# Side-chain swaps in a minibinder against a DUF7674 protein

The target is a DUF7674 domain-containing protein from Sphingobacterium lactis.

Target sequence: MNINMEKVKSQGLAQYMGLRIRNLAPQLRTFYGQANPTAVMQVVVTYLRELCQQKKKRAITQVLKSVSGAYVSGDTFVRESINYLFMYSFERLGHHCSPRQWQGIMAALPLGLKEIYCKHNLH

Starting binder: MLSIQEAREIIKKIAKKFNPEVARFLNGVAEQVEDVEDDPDDKEPFRKYMRPAIEKYEKELLQ

In silico complex, binder last:
């Protein structure tokens, strides 16, 4: 049992994401140490749009897993930024993906993000 | 029906009434909503995610 799950704090989110999404580390470095989860999530969503245009399915999955992990272990504002802002922009992402590509992305949605999606789609 | 621009202004007004940490978050929300263009497909995601966020923080001001 553990034990000690390190919580992702708002001021640590940029570094958390930069360590897991290596290509974003240079862009995210300007936010290191800042409690600015909304700006971090905007950078991540912009990258996801580029990956969809390039049809990089494996990279998309890795980004989504990283965001899901940040949500599961996040502090209040990390979770709020993902629950509302990230999911808002993510669902609009269909404009940059083919329908077949989008279907595959949604079918493989990590559990943390799937929970958010289902919660907002019960109404 | 609340327009996207009306929602953005409400978020900014609400933010002014919270402590600095919450205010920074809500102003970030307003900035991200500002990036939304005249895309008719945006209304459903806005209703699903942005409206509940506004309602939550408006309710917190009443308490």

Every structure and binding outcome described here is a computational prediction, not a measurement.

## Trial 1: Val22 to Arg

The Val22 to Arg mutant looks like a step backward in predicted binding. Both side chains reach from binder helix 2 to the target's Phe77, but binder Phe25 now loses its contact with that ring. A long, charged group probably suits this aromatic patch poorly.

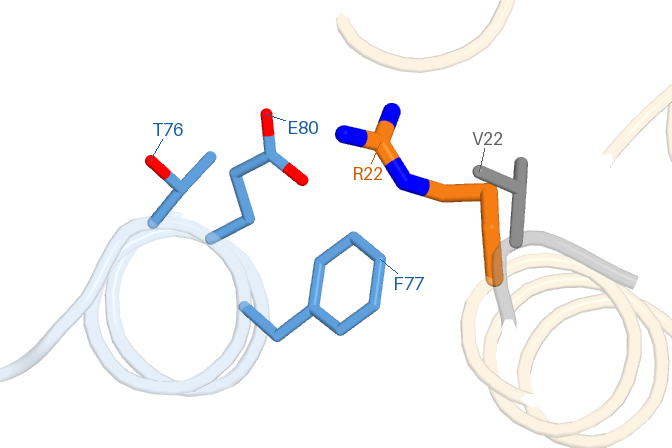
Val22 to Arg, with the old side chain gray, the new one orange, and target Thr76, Phe77 and Glu80 blue. These views use one predicted model apiece and draw its polar contacts as dashes; the description keeps to bonds found in a majority of the models.

## Trial 2: Glu21 to Arg, Phe46 to Lys

This variant is predicted to bind far worse than the best design so far. Originally, Glu21 only grazes the target's Phe77, and Phe46, in helix 3, its Tyr88. The variant cannot be placed reliably, and such light contacts do not explain why.

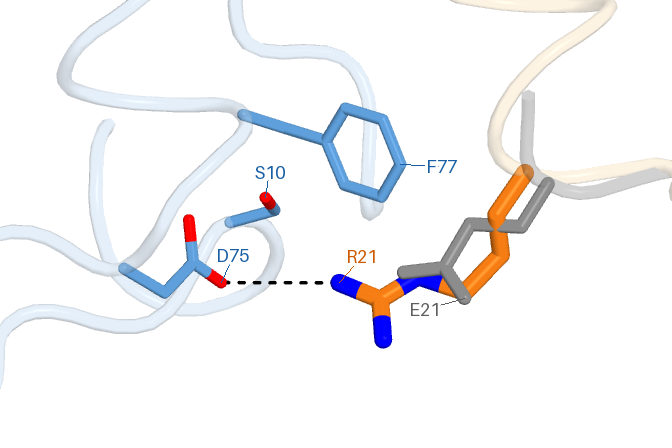
Glu21 to Arg, with target Ser10, Asp75 and Phe77.

## Trial 3: Glu21 to Ile, Lys56 to Ser

For these swaps, the computed call is strongly unfavorable. Lys56, in helix 3, forms a salt bridge with the target's Glu80, which short, neutral serine cannot reproduce. That may matter, but no dependable pose emerges and Ile21 could share the blame.

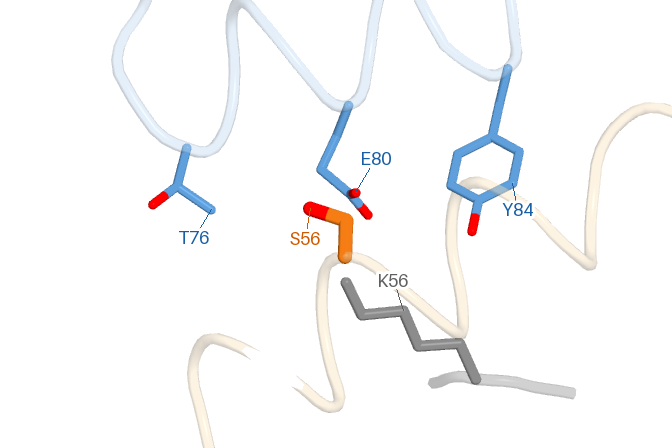
Lys56 to Ser, laid onto the earlier pose, with target Thr76, Glu80 and Tyr84.

## Trial 4: Val22 to Asp

The Val22 to Asp variant loses predicted affinity. Its placement is uncertain, whereas valine rests against the target's Phe77. Since arginine also does worse here, charge of either sign seems unwelcome.

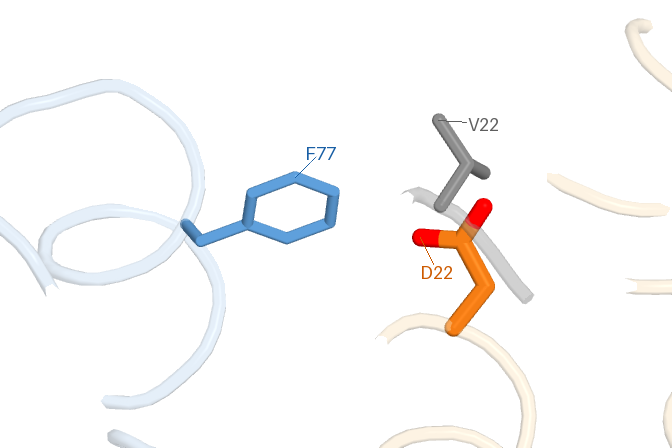
Val22 to Asp, with target Phe77.

## Trial 5: Phe25 to Asn

Changing Phe25 to Asn looks like a big step backward in modelled binding. From helix 2, the ring covers the target's Thr38, Phe77, Glu80 and Ser81. Small, polar asparagine yields no convincing complex, suggesting that this broad packing helps anchor the binder.

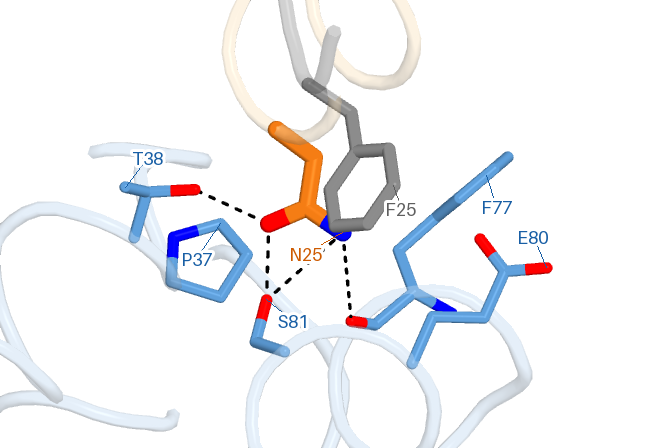
Phe25 to Asn, with target Pro37, Thr38, Phe77, Glu80 and Ser81.

## Trial 6: Gly28 to Thr, Lys48 to Tyr

This pair is expected to make a much weaker binder. Gly28, in helix 2, just brushes the target's Thr38, while Lys48, in helix 3, forms a salt bridge with its Glu91 and a hydrogen bond with its Asn121. Tyrosine removes the charge, but with two swaps and no trustworthy pose, the cause stays open.

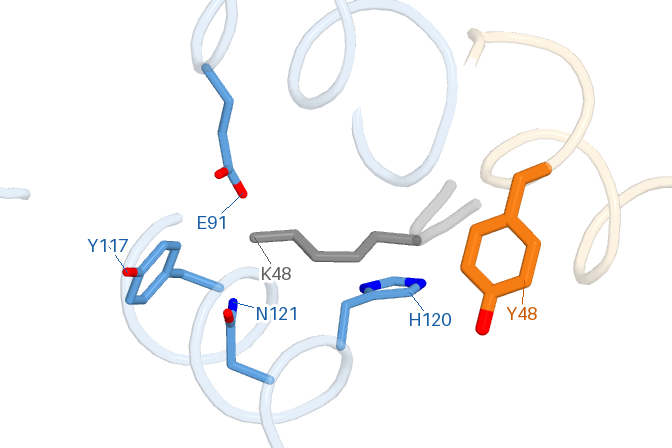
Lys48 to Tyr, laid onto the earlier pose, with target Glu91, Tyr117, His120 and Asn121.

## Trial 7: Lys48 to Val

For Lys48 to Val, the prediction is strongly unfavorable. The binder again finds no clear position, this time through a single swap. Valine offers neither a charge for the target's Glu91 nor a hydrogen bond for its Asn121, so this arrangement probably needs a long, positive side chain.

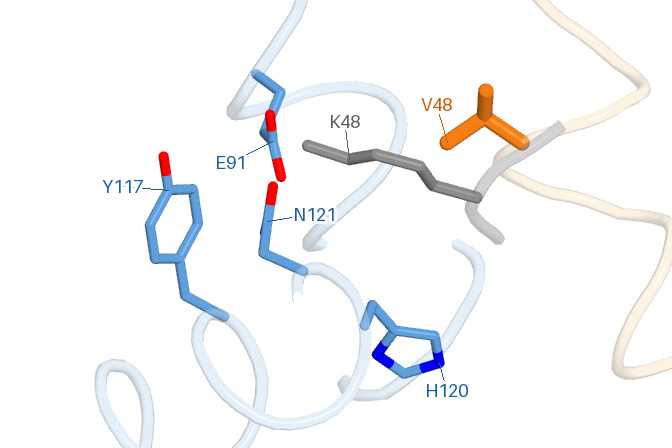
Lys48 to Val, laid onto the earlier pose, with target Glu91, Tyr117, His120 and Asn121.

## Trial 8: Asp42 to Glu, Tyr57 to Ser

This variant loses much of its predicted affinity. In helix 3, Asp42 pairs with the target's Arg92, and Tyr57 hydrogen-bonds to its Glu80. Glutamate moves the charge outward and serine shortens the hydroxyl's reach. Either could hurt, and the pose is too uncertain to tell.

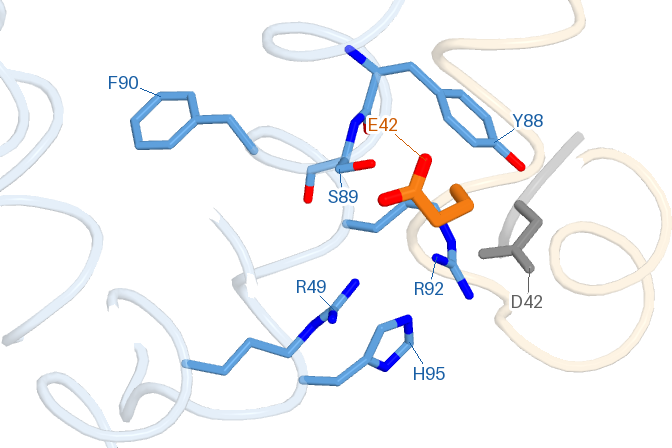
Asp42 to Glu, laid onto the earlier pose, with target Arg49, Tyr88, Ser89, Phe90, Arg92 and His95.

## Trial 9: Phe46 to Met, Tyr57 to His

This mutant looks like a major setback for predicted binding. No reliable pose shows whether histidine keeps tyrosine's bond to the target's Glu80. Both swaps also appear at positions changed in earlier unfavorable pairs, so neither can be singled out.

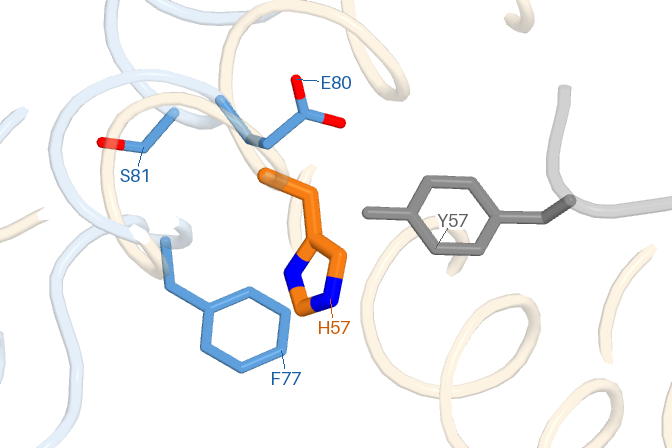
Tyr57 to His, laid onto the earlier pose, with target Phe77, Glu80 and Ser81.

## Trial 10: Val22 to Thr, Gln32 to His

This variant is predicted to bind far better than the best design so far, and both swaps are carried forward. Threonine, uncharged and shaped like valine, stays against the target's Phe77. In helix 2, Gln32 hydrogen-bonds to target Gln42 and Ser89 and touches Leu85. Histidine gives up those bonds and lies against Thr38, Ala39, Gln42 and Leu85. Its wider packing may explain the gain, though neither swap is tested alone.

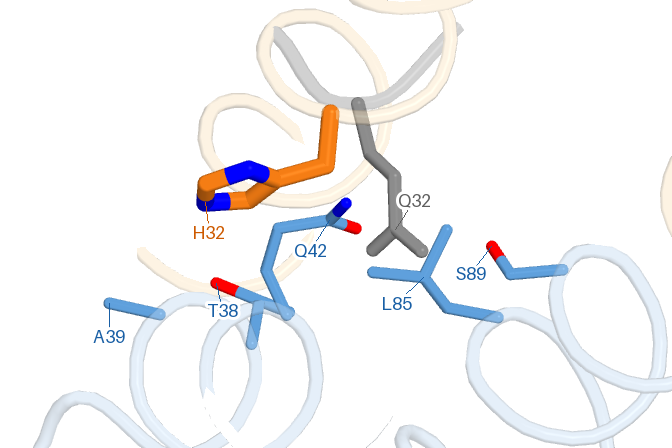
Gln32 to His, with target Thr38, Ala39, Gln42, Leu85 and Ser89.

## Trial 11: Gly28 to Asn, Tyr49 to Phe

The computed verdict on these swaps is strongly unfavorable. Asn28 adds a hydrogen bond to the target's Asn36 and presses on its Thr38. In helix 3, Phe49 keeps tyrosine's packing against target Tyr84, Met87, Tyr88, Glu91 and His120, but lacks the hydroxyl that bonds to Glu91. Binder Val33 also loses touch with Tyr88. Either swap could be responsible.

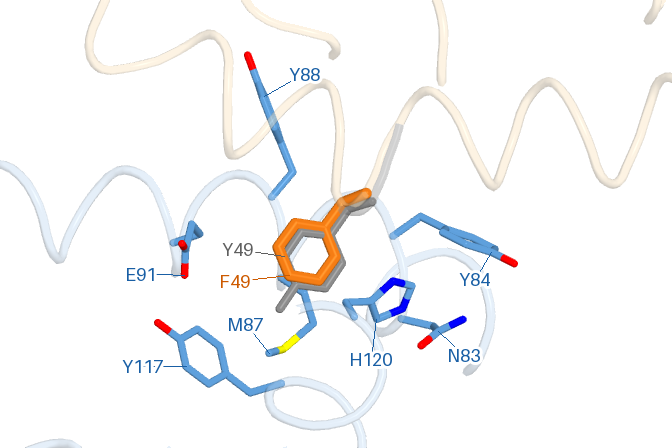
Tyr49 to Phe, with target Asn83, Tyr84, Met87, Tyr88, Glu91, Tyr117 and His120.

## Trial 12: Lys48 to Arg

The Lys48 to Arg variant keeps its predicted affinity and is not adopted. Arginine preserves the salt bridge to the target's Glu91 and the hydrogen bond to its Asn121, adding a backbone hydrogen bond with its His120. Set beside valine and tyrosine, this suggests that positive charge counts for more than extra contacts.

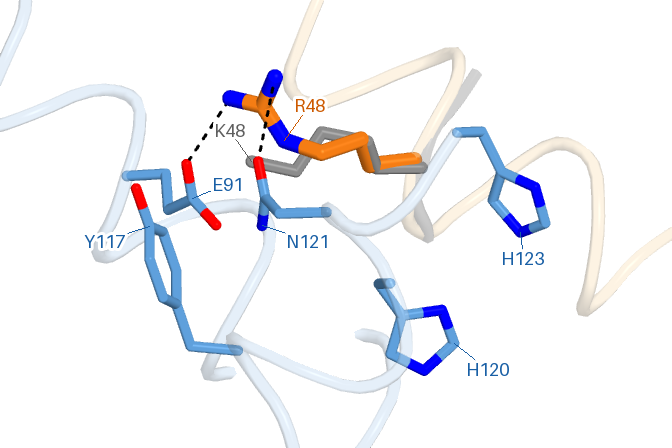
Lys48 to Arg, with target Glu91, Tyr117, His120, Asn121 and His123.

## Trial 13: Thr22 to Asn, Ala53 to Met

In modelled binding, this mutant looks like a wash, so it is set aside. Asn22 still meets the target's Phe77, and Met53, in helix 3, meets its Tyr84 as alanine does. Unless the effects cancel, position 22 tolerates another small, neutral residue and extra bulk at 53 adds little.

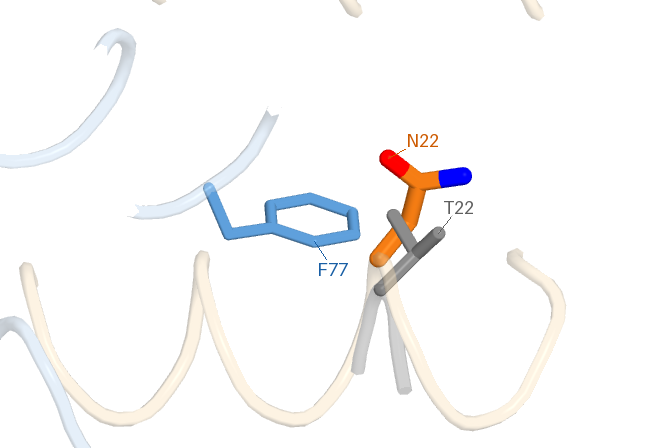
Thr22 to Asn, with target Phe77.

## Trial 14: Gly28 to Asn

Alone, Gly28 to Asn is predicted to bind worse than the best design so far. It again bonds to the target's Asn36, while binder Asp41 loses contact with target His95. The new bond may not repay the cost of fitting a side chain here. The drop is smaller than in trial 11, implying that losing the Tyr49 hydroxyl also hurts in this pose.

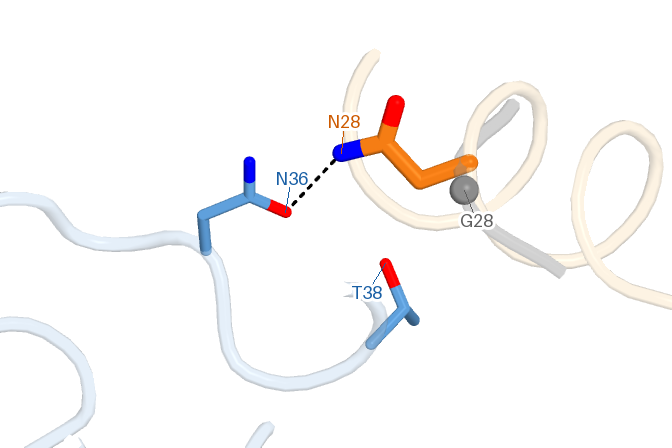
Gly28 to Asn, with target Asn36 and Thr38.

## Trial 15: Glu21 to Asp

For Glu21 to Asp, the computed call is neutral, and glutamate stays. Both acids touch the target's Phe77. Farther away, binder Asp42 trades its salt bridge with target Arg92 for a hydrogen bond to His95, so that bridge appears replaceable.

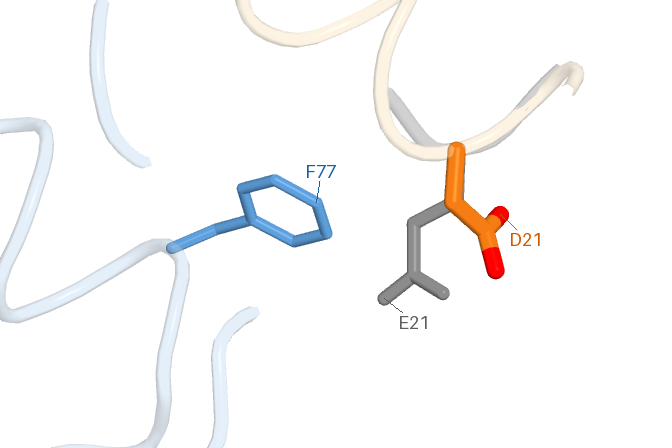
Glu21 to Asp, with target Phe77.

## Trial 16: Pro52 to Phe

The Pro52 to Phe variant gains predicted affinity and becomes the best design so far. Proline, in helix 3, hardly reaches the target's Tyr84, whereas phenylalanine lies against both Tyr84 and Glu80. The larger ring plausibly fills unused space, and removing proline may steady the helix.

The binder also shifts. Its Phe25 leaves target Thr38, Glu80 and Ser81 for Pro37, its Pro40 gains a backbone hydrogen bond with Arg92, and its Glu21 approaches the like-charged Asp75. The gain may reflect this whole rearrangement.

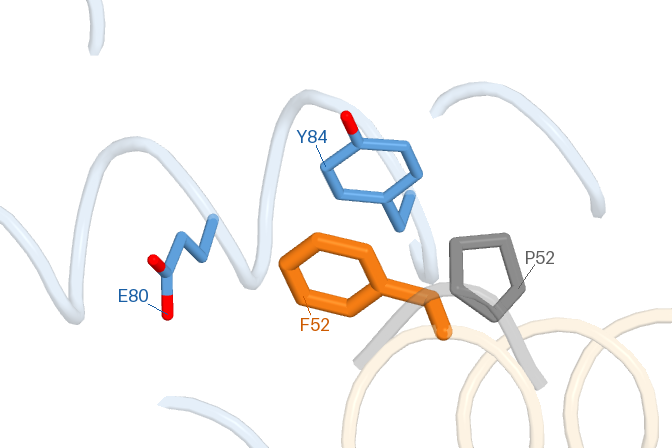
Pro52 to Phe, with the old binder laid onto the new pose, beside target Glu80 and Tyr84.

## Trial 17: Gly28 to Asn, Lys48 to Arg

This mutant looks like a draw in predicted binding, and neither swap is kept. In the shifted pose, Lys48 rests on the target's Tyr88 without a salt bridge. Arginine restores the bridge to Glu91, and Asn28 bonds to the backbone of target Ala35, yet together they bring no clear benefit.

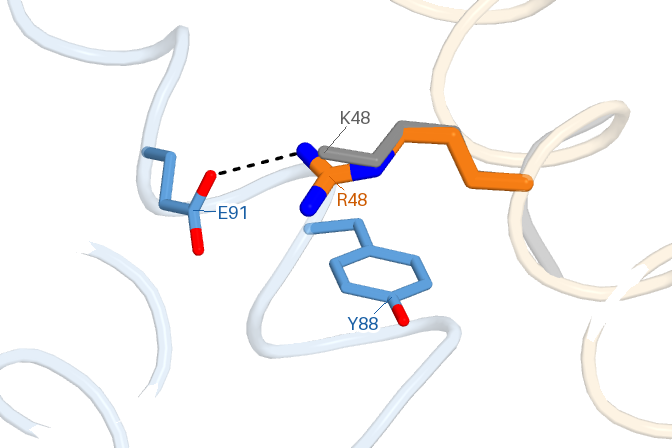
Lys48 to Arg, with target Tyr88 and Glu91.

## Trial 18: Tyr49 to Phe

Tyr49 to Phe is expected to bind about as well as the best design so far, which keeps its tyrosine. The ring now sits against the target's Thr38, Ser81, Tyr84 and Leu85. Phenylalanine retains this packing and loses only a hydrogen bond to Thr38. Unlike the earlier bond to charged Glu91, this one appears dispensable.

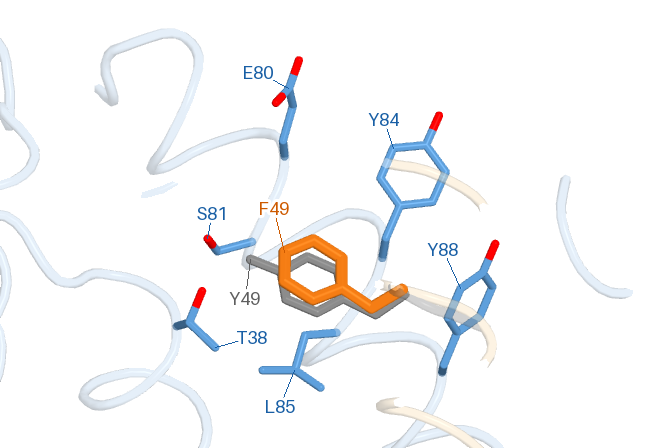
Tyr49 to Phe, with target Thr38, Glu80, Ser81, Tyr84, Leu85 and Tyr88.

## Trial 19: Gly28 to Asn, Met50 to Gln

The predicted effect of these swaps is neutral, and they are left behind. Asn28 again bonds to the backbone of the target's Ala35, while neither residue at 50, in helix 3, makes lasting target contact. The shifted pose seems to accommodate asparagine at 28 without rewarding it.

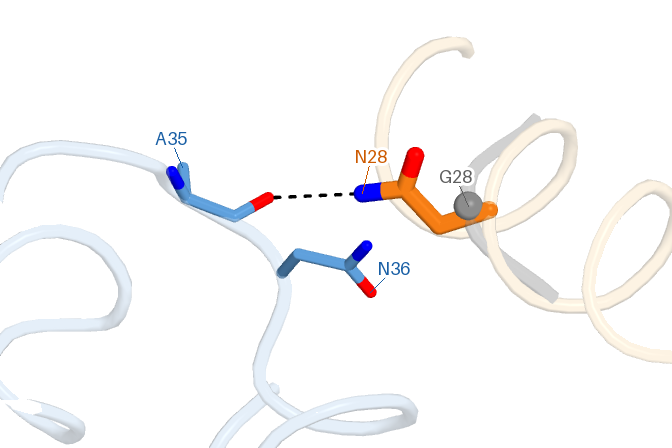
Gly28 to Asn, with target Ala35 and Asn36.

## What the predictions favor

The best design overall comes from trial 16 and carries Thr22, His32 and Phe52. Its interface is confidently modelled, and it is predicted to bind far better than the start.

Final binder: MLSIQEAREIIKKIAKKFNPETARFLNGVAEHVEDVEDDPDDKEPFRKYMRFAIEKYEKELLQ

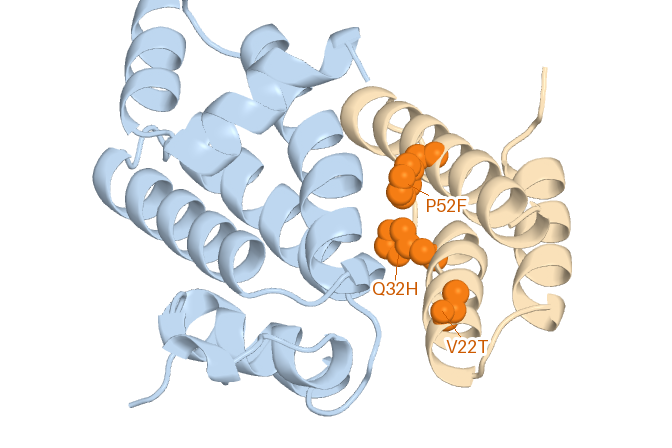
The whole final complex, with the target pale blue, the binder pale orange, and side chains that differ from the start as orange spheres.

The predictions favor rings against the target's helices: binder Phe25 on Pro37 and Phe77, His32 on Thr38 and Gln42, Tyr or Phe at 49 on Tyr84 and Leu85, and Phe52 on Glu80 and Tyr84. Position 22 suits a small, uncharged side chain beside Phe77.

Complementary polar groups complete the modelled interface. Binder Lys56 and Tyr57 engage target Glu80, while Asp41 and Asp42 pair with target Arg92 and Arg49, respectively, though none is swapped alone. Lys or Arg is the safer choice at 48.

The predictions argue against charge at 22, a small polar residue at 25, and removing the charge at 48 or the hydroxyl at 49 when they engage target Glu91. Adding a side chain at 28 brings no predicted gain, even when it makes a new hydrogen bond.